Side-chain swaps in a minibinder against a clostridial single-stranded DNA-binding protein

A loop methionine stands out in the binding site on this target, a single-stranded DNA-binding protein from Clostridia. It shares its loop with a proline and an isoleucine, while a second loop presents a valine, a glutamate and a lysine.

Target sequence: MGLFEVTTTVTGKLVWSTVEKPHWELQADGETYILLPDPADRATAALLRAHEGRRVTVTGYILTGPNIYMRGPLLRVLAVTLAE

Starting design, a 71-residue minibinder: NNQEQQKIMEKMKKLSKKEKKRYLPLRIFRLFELFDELNEEMSSGSPDEKKIAEIIDRIFIAIRKIKILLA

Modelled complex:
């Protein structure tokens, strides 16, 4: 086993945005997360599309550092579930 | 959307020299992505003029952001 990234779970409103480039955001209390789904994970992509505007719970890895969106940290997505 | 781009540019103007160096590669890479998108649309069997114009607008914005980081 190599180094672990710390996993986290965030619940918030799922929002589509085209600022900078098309992407999903998770708007949780006082924080915006820029979602990075695995492009090969078509099931996750479909879940995100199906739940636009809804509250979801996302499990994944927080990636800190600069990003072009300048709105909040990146969250590499492992799993998405509806939270309503 | 122009309001969101202006807000981003104002944030970028306030970055330190060290932070600007960290952001510069990201913005250069974004510019290359936009040129790739432009070439792809222009080479398609049915190029969409509106989409081409939108990509060109984004290229101009990306260049302005790079200039801010180099200032």

All structures and binding outcomes described here were predicted by computer, and none was measured.

In the starting design, binder helix 1 set I8 against target E20 and gathered K11 and M12 around target M70. Helix 2 laid R22, Y23, L26 and R27 along target P66 to I68 and reached target K21 with R30 and E33. From helix 3, K65 formed a salt bridge with target E20. Each trial applied swaps to the best design so far and was compared with it.

Trial 1 combined E4L and Q5H in helix 1, and predicted affinity decreased. L4 kept the packing on target V19 but could not maintain the glutamate's salt bridge with target R71. H5 rested against target E20, which the glutamine had only grazed. The lost charge pair may have outweighed that added contact, although the two effects were not separated. The starting design was retained.

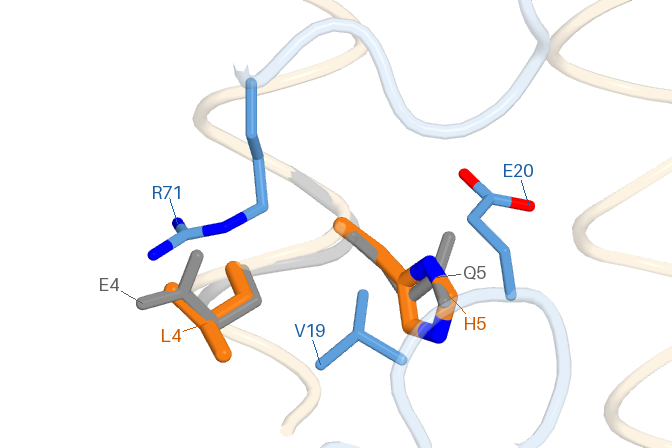
E4L and Q5H near target V19, E20 and R71, with old side chains in gray, new ones in orange and target residues in blue. Here and below, any dashes link polar atoms that lie close in one sampled model; a bond that most other predictions lack is treated as absent in the text.

Trial 2 paired M12L in helix 1 with R22M in helix 2 and left predicted affinity about the same. Position 12 still lay against target M70, and position 22 against target P66. Both contacts plausibly relied on nonpolar atoms that old and new side chains alike could supply. The pair was not adopted.

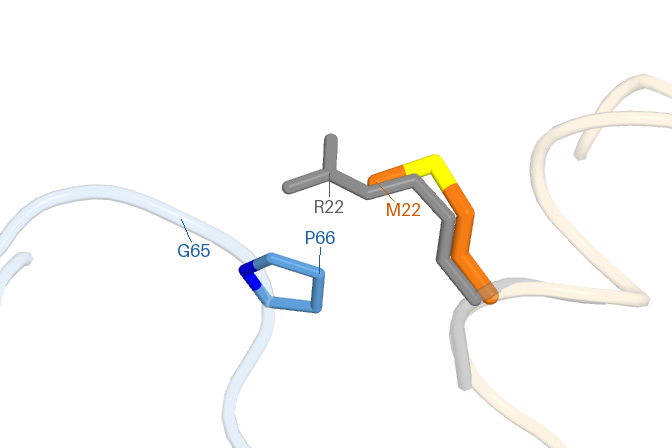
R22M beside target G65 and P66.

In trial 3, R27F and R30F in helix 2 produced a predicted gain. R27 gave up a salt bridge with target E20 and a hydrogen bond to the backbone of target I68, while F27 still packed on I68. R30 had bonded to the E20 backbone but sat close to the like charge of target K21, whereas F30 lay across E20, K21 and I68. Binder Q5 also gained a hydrogen bond to E20, and binder I8 moved from E20 to target M70. Aromatic packing and relief of repulsion probably outweighed the lost polar bonds. Both swaps were carried forward.

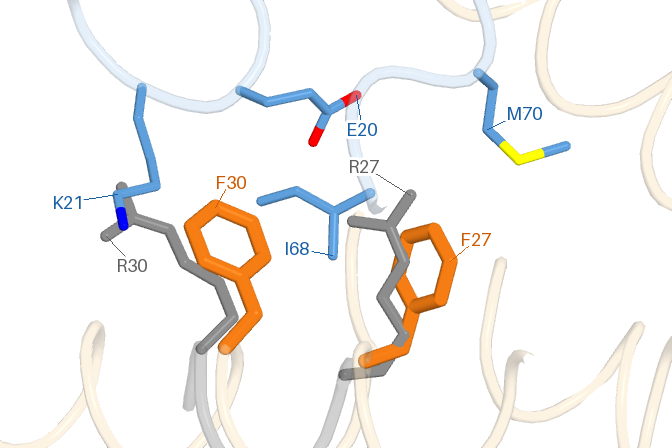
R27F and R30F with target E20, K21, I68 and M70.

Trial 4, Q5Y with R22Q, ranked lower. The tyrosine packed on target V19 and hydrogen-bonded to the backbone of target E20, but binder F30 lost its contact with E20. The shorter Q22 scarcely reached target P66. Either loss of packing could have contributed, and both swaps were dropped.

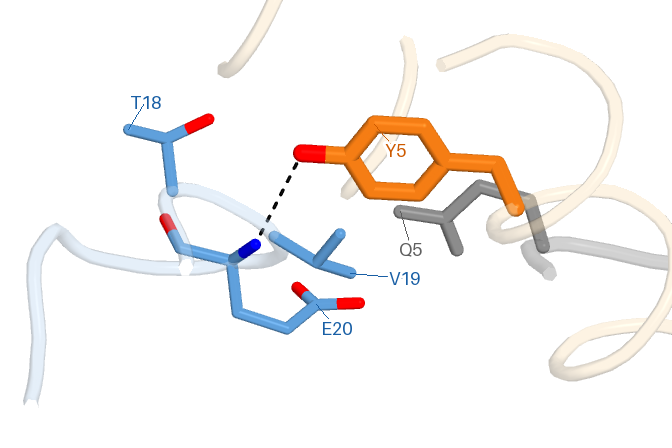
Q5Y beside target T18, V19 and E20.

Trial 5 tested Q5H alone, and predicted affinity increased. The glutamine's hydrogen bond to target E20 gave way to packing of the histidine ring on the same residue. A compact ring may have suited this loop, though the contacts did not clearly explain the gain. H5 joined F27 and F30 in the best design so far.

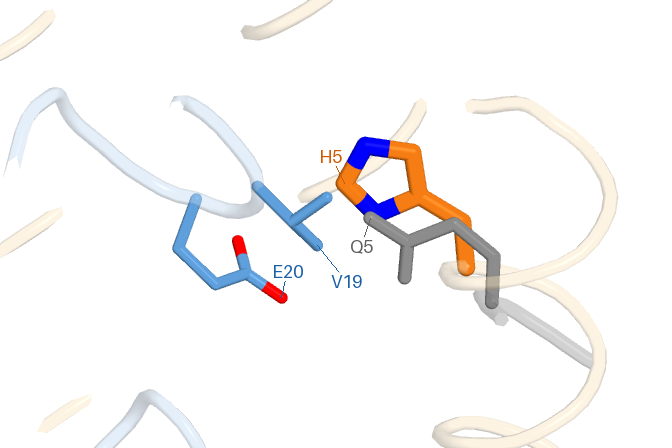
Q5H next to target V19 and E20.

F27V, in trial 6, caused a large predicted loss and was rejected. The phenylalanine had spanned target I68 and M70, whereas valine only brushed I68. Valine is hydrophobic too, but it was probably too short to fill the space between helix 2 and the loop.

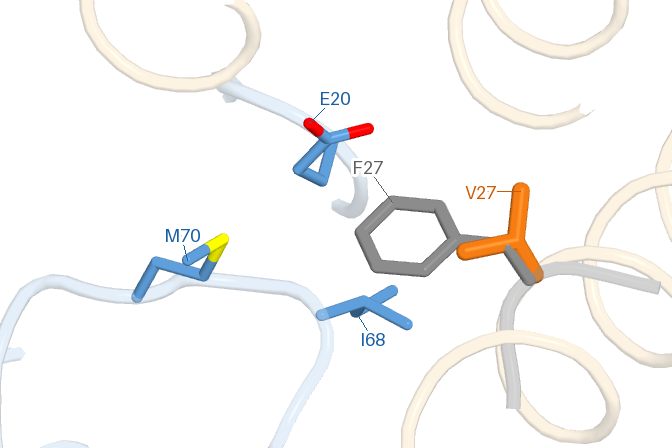
F27V among target E20, I68 and M70.

Trial 7 introduced L26E in helix 2 and R58W in helix 3, which together were predicted to impair binding. E26 kept the leucine's contact with target P66 but not with N67. W58 exchanged a hydrogen bond to the backbone of target E20 for packing on E20 and K21. Binder L34 and E37 also engaged K21, but binder I8 and F27 left target M70, and F30 left E20. The new contacts apparently did not repay those losses, and neither swap was kept.

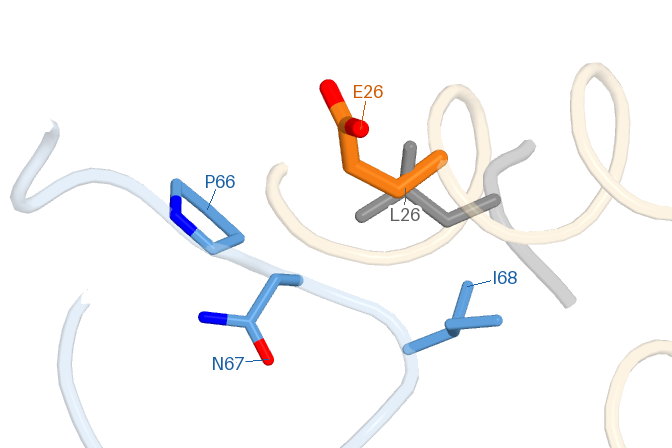
L26E alongside target P66, N67 and I68.

Predicted affinity was higher in trial 8, which combined E4L and M12L. The leucines preserved the packing on target V19 and M70, respectively, while binder H5 gained packing on V19 and binder K65 on target E20. Unlike in trial 1, E4 had no salt bridge with target R71 to lose, which may have made a nonpolar neighbor for V19 more favorable. Neither swap could be credited alone, and both were carried forward.

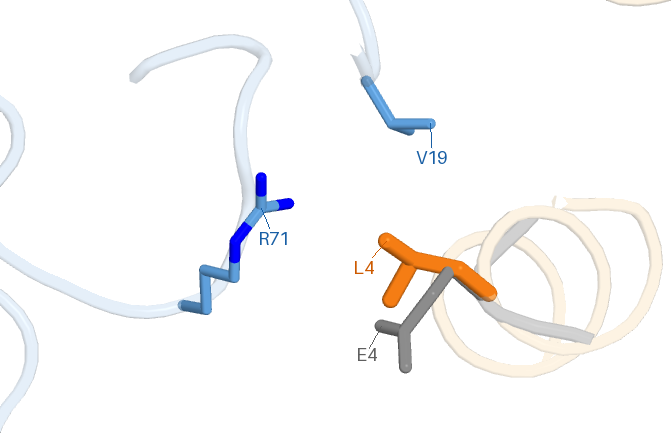
E4L with target V19 and R71.

In trial 9, F30W made no appreciable difference to predicted affinity. Tryptophan kept the packing on target E20 and I68 and added a hydrogen bond to the E20 backbone, but it no longer touched target K21. Binder K65 also lost its hold on E20, and binder L26 on target N67. Gains and losses seemed to cancel, and F30 stayed.

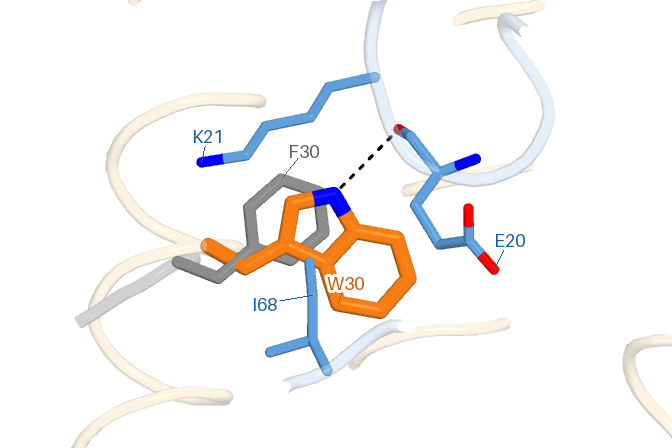
F30W near target E20, K21 and I68.

Trial 10, H5Q with F30E, ranked far lower and was discarded. H5 had packed on target V19, and F30 on target E20, K21 and I68. The variant could not be placed reliably on the target, so its contacts were unknown. Replacing a ring with a negative charge near E20 was one plausible cause.

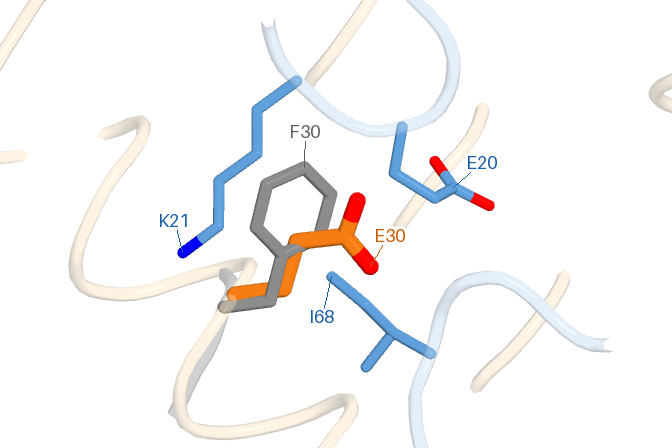
F30E laid onto the earlier design's pose, with target E20, K21 and I68.

With F30N alone in trial 11, predicted affinity decreased. Asparagine still touched target I68 but lost the ring's contacts with target E20 and K21. This suggested that position 30 needed a side chain broad enough to cover both loops, and phenylalanine was retained.

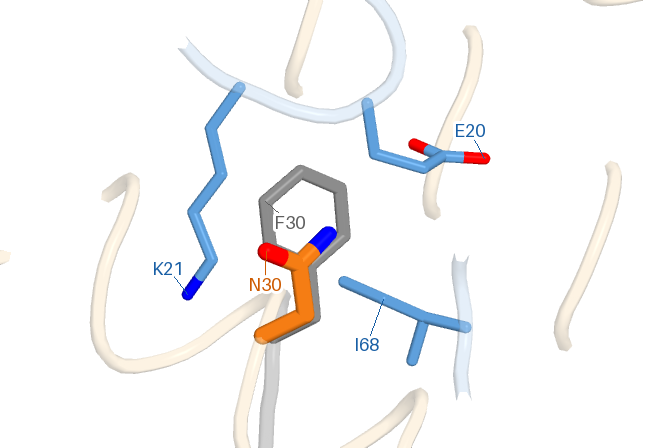
F30N beside target E20, K21 and I68.

Trial 12 placed Y23P in helix 2 and gave a large predicted loss. The tyrosine had bridged target P66 and M70, and no dependable binding arrangement emerged for the variant. Proline removes that ring and lacks the backbone amide hydrogen used in a helix, so packing and helix shape may both have suffered. Y23 was kept.

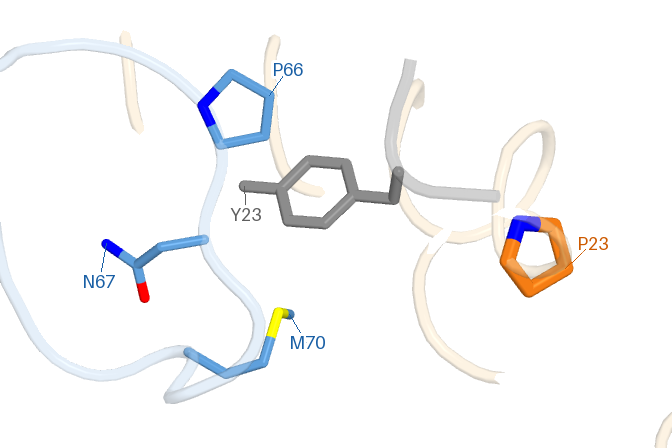
Y23P superimposed on the earlier design's pose, with target P66, N67 and M70.

L12Q and F27L, in trial 13, were predicted to impair binding severely. Q12 made no stable contact in place of the leucine's packing on target M70, although L27 still met target I68. The binder shifted, separating its H5 from target V19 and its F30 from target K21, and breaking the hydrogen bond from its K11 to the M70 backbone. Reduced nonpolar surface at either position could have been responsible, and the pair was rejected.

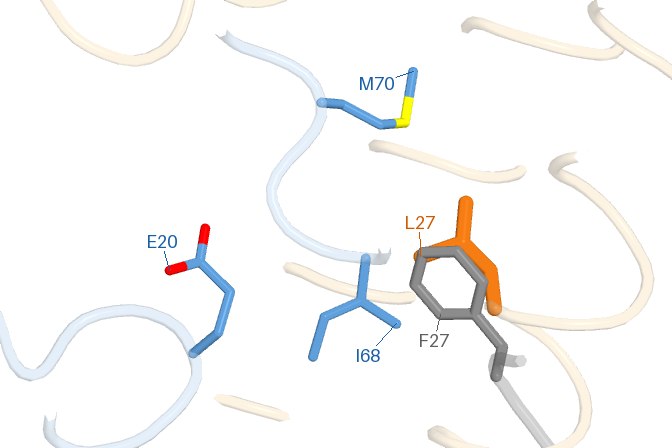
F27L with target E20, I68 and M70.

Trial 14 made the single swap H5E, and predicted affinity was lower. The histidine's packing on target V19 disappeared, and the new carboxylate sat near target E20, where repulsion was likely. Binder L4 picked up a contact with target R71, apparently too little to compensate. H5 remained.

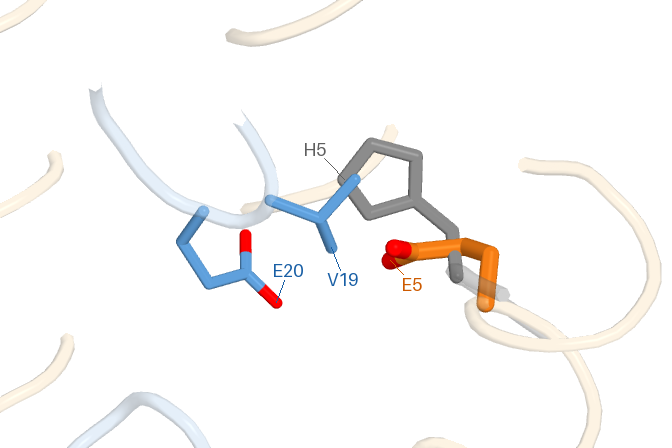
H5E near target V19 and E20.

Trial 15 joined H5L to K65R in helix 3, for a predicted loss. Leucine packed on target V19 as histidine had. Arginine preserved the salt bridge with target E20 but not the lysine's packing against it. These modest differences did not reveal which swap was responsible, and neither was adopted.

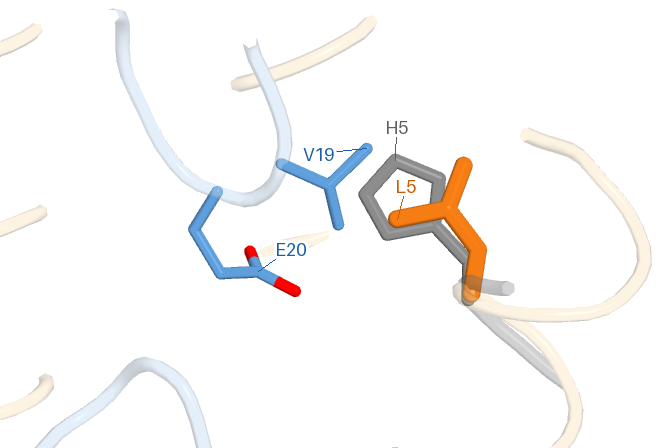
H5L beside target V19 and E20.

After F27M in trial 16, predicted affinity decreased sharply. Methionine touched target I68 just as phenylalanine had, so the contacts alone did not explain the result. Taken with the valine and leucine variants, it suggested that the flat, rigid ring provided a fit that aliphatic side chains could not. F27 was retained.

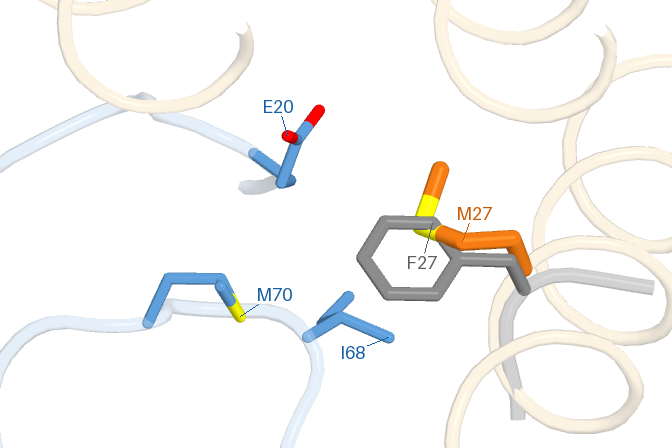
F27M among target E20, I68 and M70.

The pairing of H5K and Y23N in trial 17 ranked far lower and was dropped. The variant's placement was too uncertain to show what became of the old contacts with target V19, P66 and M70. A small polar asparagine would be unlikely to span P66 and M70 as tyrosine had, but the lysine may also have contributed.

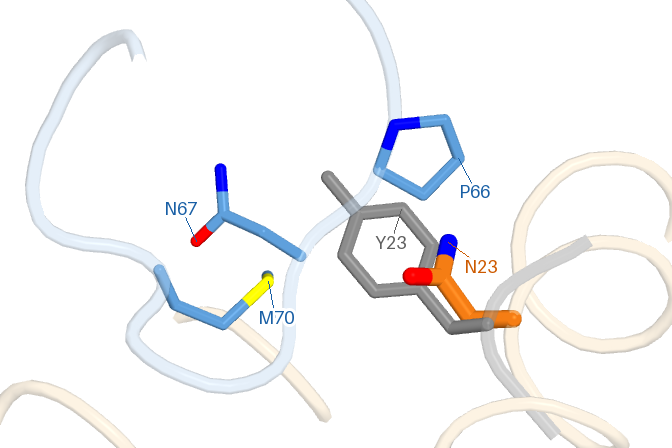
Y23N laid onto the earlier design's pose, with target P66, N67 and M70.

In trial 18, L26T was predicted to impair binding. Threonine contacted target P66 and N67, as leucine had, and binder I8 gained packing on target E20, leaving no obvious cause among the contacts. Threonine's smaller nonpolar surface and weaker preference for helices were possible reasons. L26 stayed.

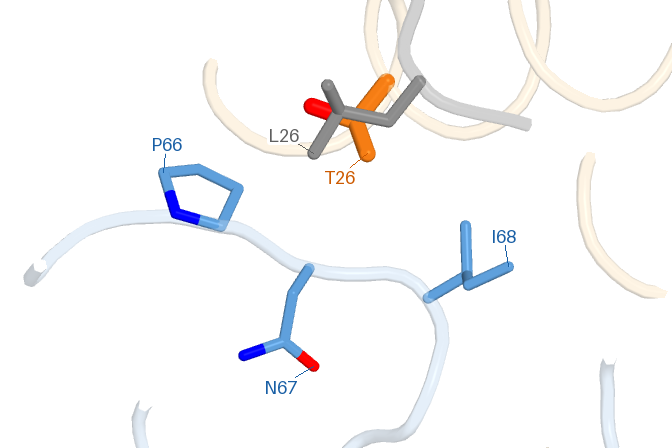
L26T next to target P66, N67 and I68.

Trial 19 combined I8Y in helix 1 with F30Y, and predicted affinity was lower. Y8 extended its packing from target M70 to R71, and Y30 kept the phenylalanine's contacts while hydrogen-bonding to the backbone of target K21. Binder H5 and R58 gained contacts too, but binder K11 lost its packing on M70, as did K65 on target E20. The added bulk may have disturbed these neighbors, and the swaps were not kept.

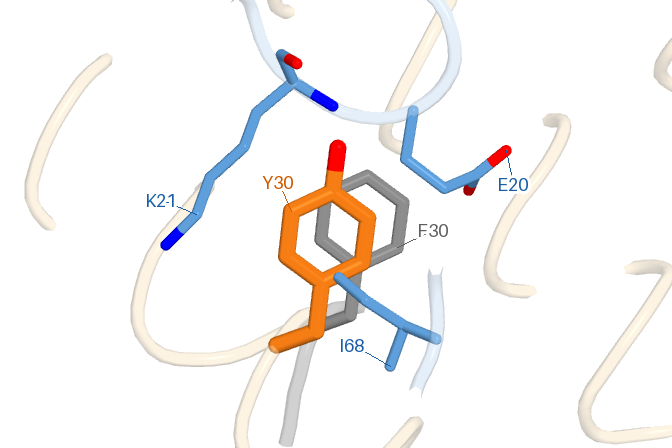
F30Y with target E20, K21 and I68.

The best design overall came from trial 8 and carried E4L, Q5H, M12L, R27F and R30F. It ranked far higher than the starting design, and its interface was predicted with confidence.

Final sequence: NNQLHQKIMEKLKKLSKKEKKRYLPLFIFFLFELFDELNEEMSSGSPDEKKIAEIIDRIFIAIRKIKILLA

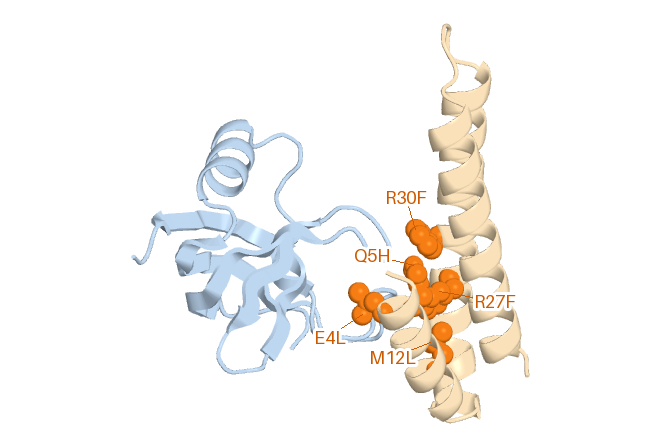
The whole final complex, with the target in pale blue, the binder in pale orange and side chains that differ from the start as orange spheres.

Overall, the predictions favored a binder that covered both target loops with aromatic and nonpolar side chains. On helix 2, they favored phenylalanine at position 27 against target I68, a large ring at 30 across target E20 and I68 (phenylalanine, with tryptophan about equal), tyrosine at 23 between target P66 and M70, and leucine at 26 on target P66 and N67. On helix 1, they favored histidine at 5 beside target V19 and, as a pair, leucines at 4 and 12 against V19 and M70. Polar contacts accompanied this packing: binder E33 and K65 formed salt bridges with target K21 and E20, and binder K11 and R58 bonded to the target backbone.

The predictions disfavored nonaromatic replacements at 27, small polar residues at 26 and 30, proline at 23, and a negative charge near target E20. New hydrogen bonds brought no predicted gain when existing packing was lost along with them.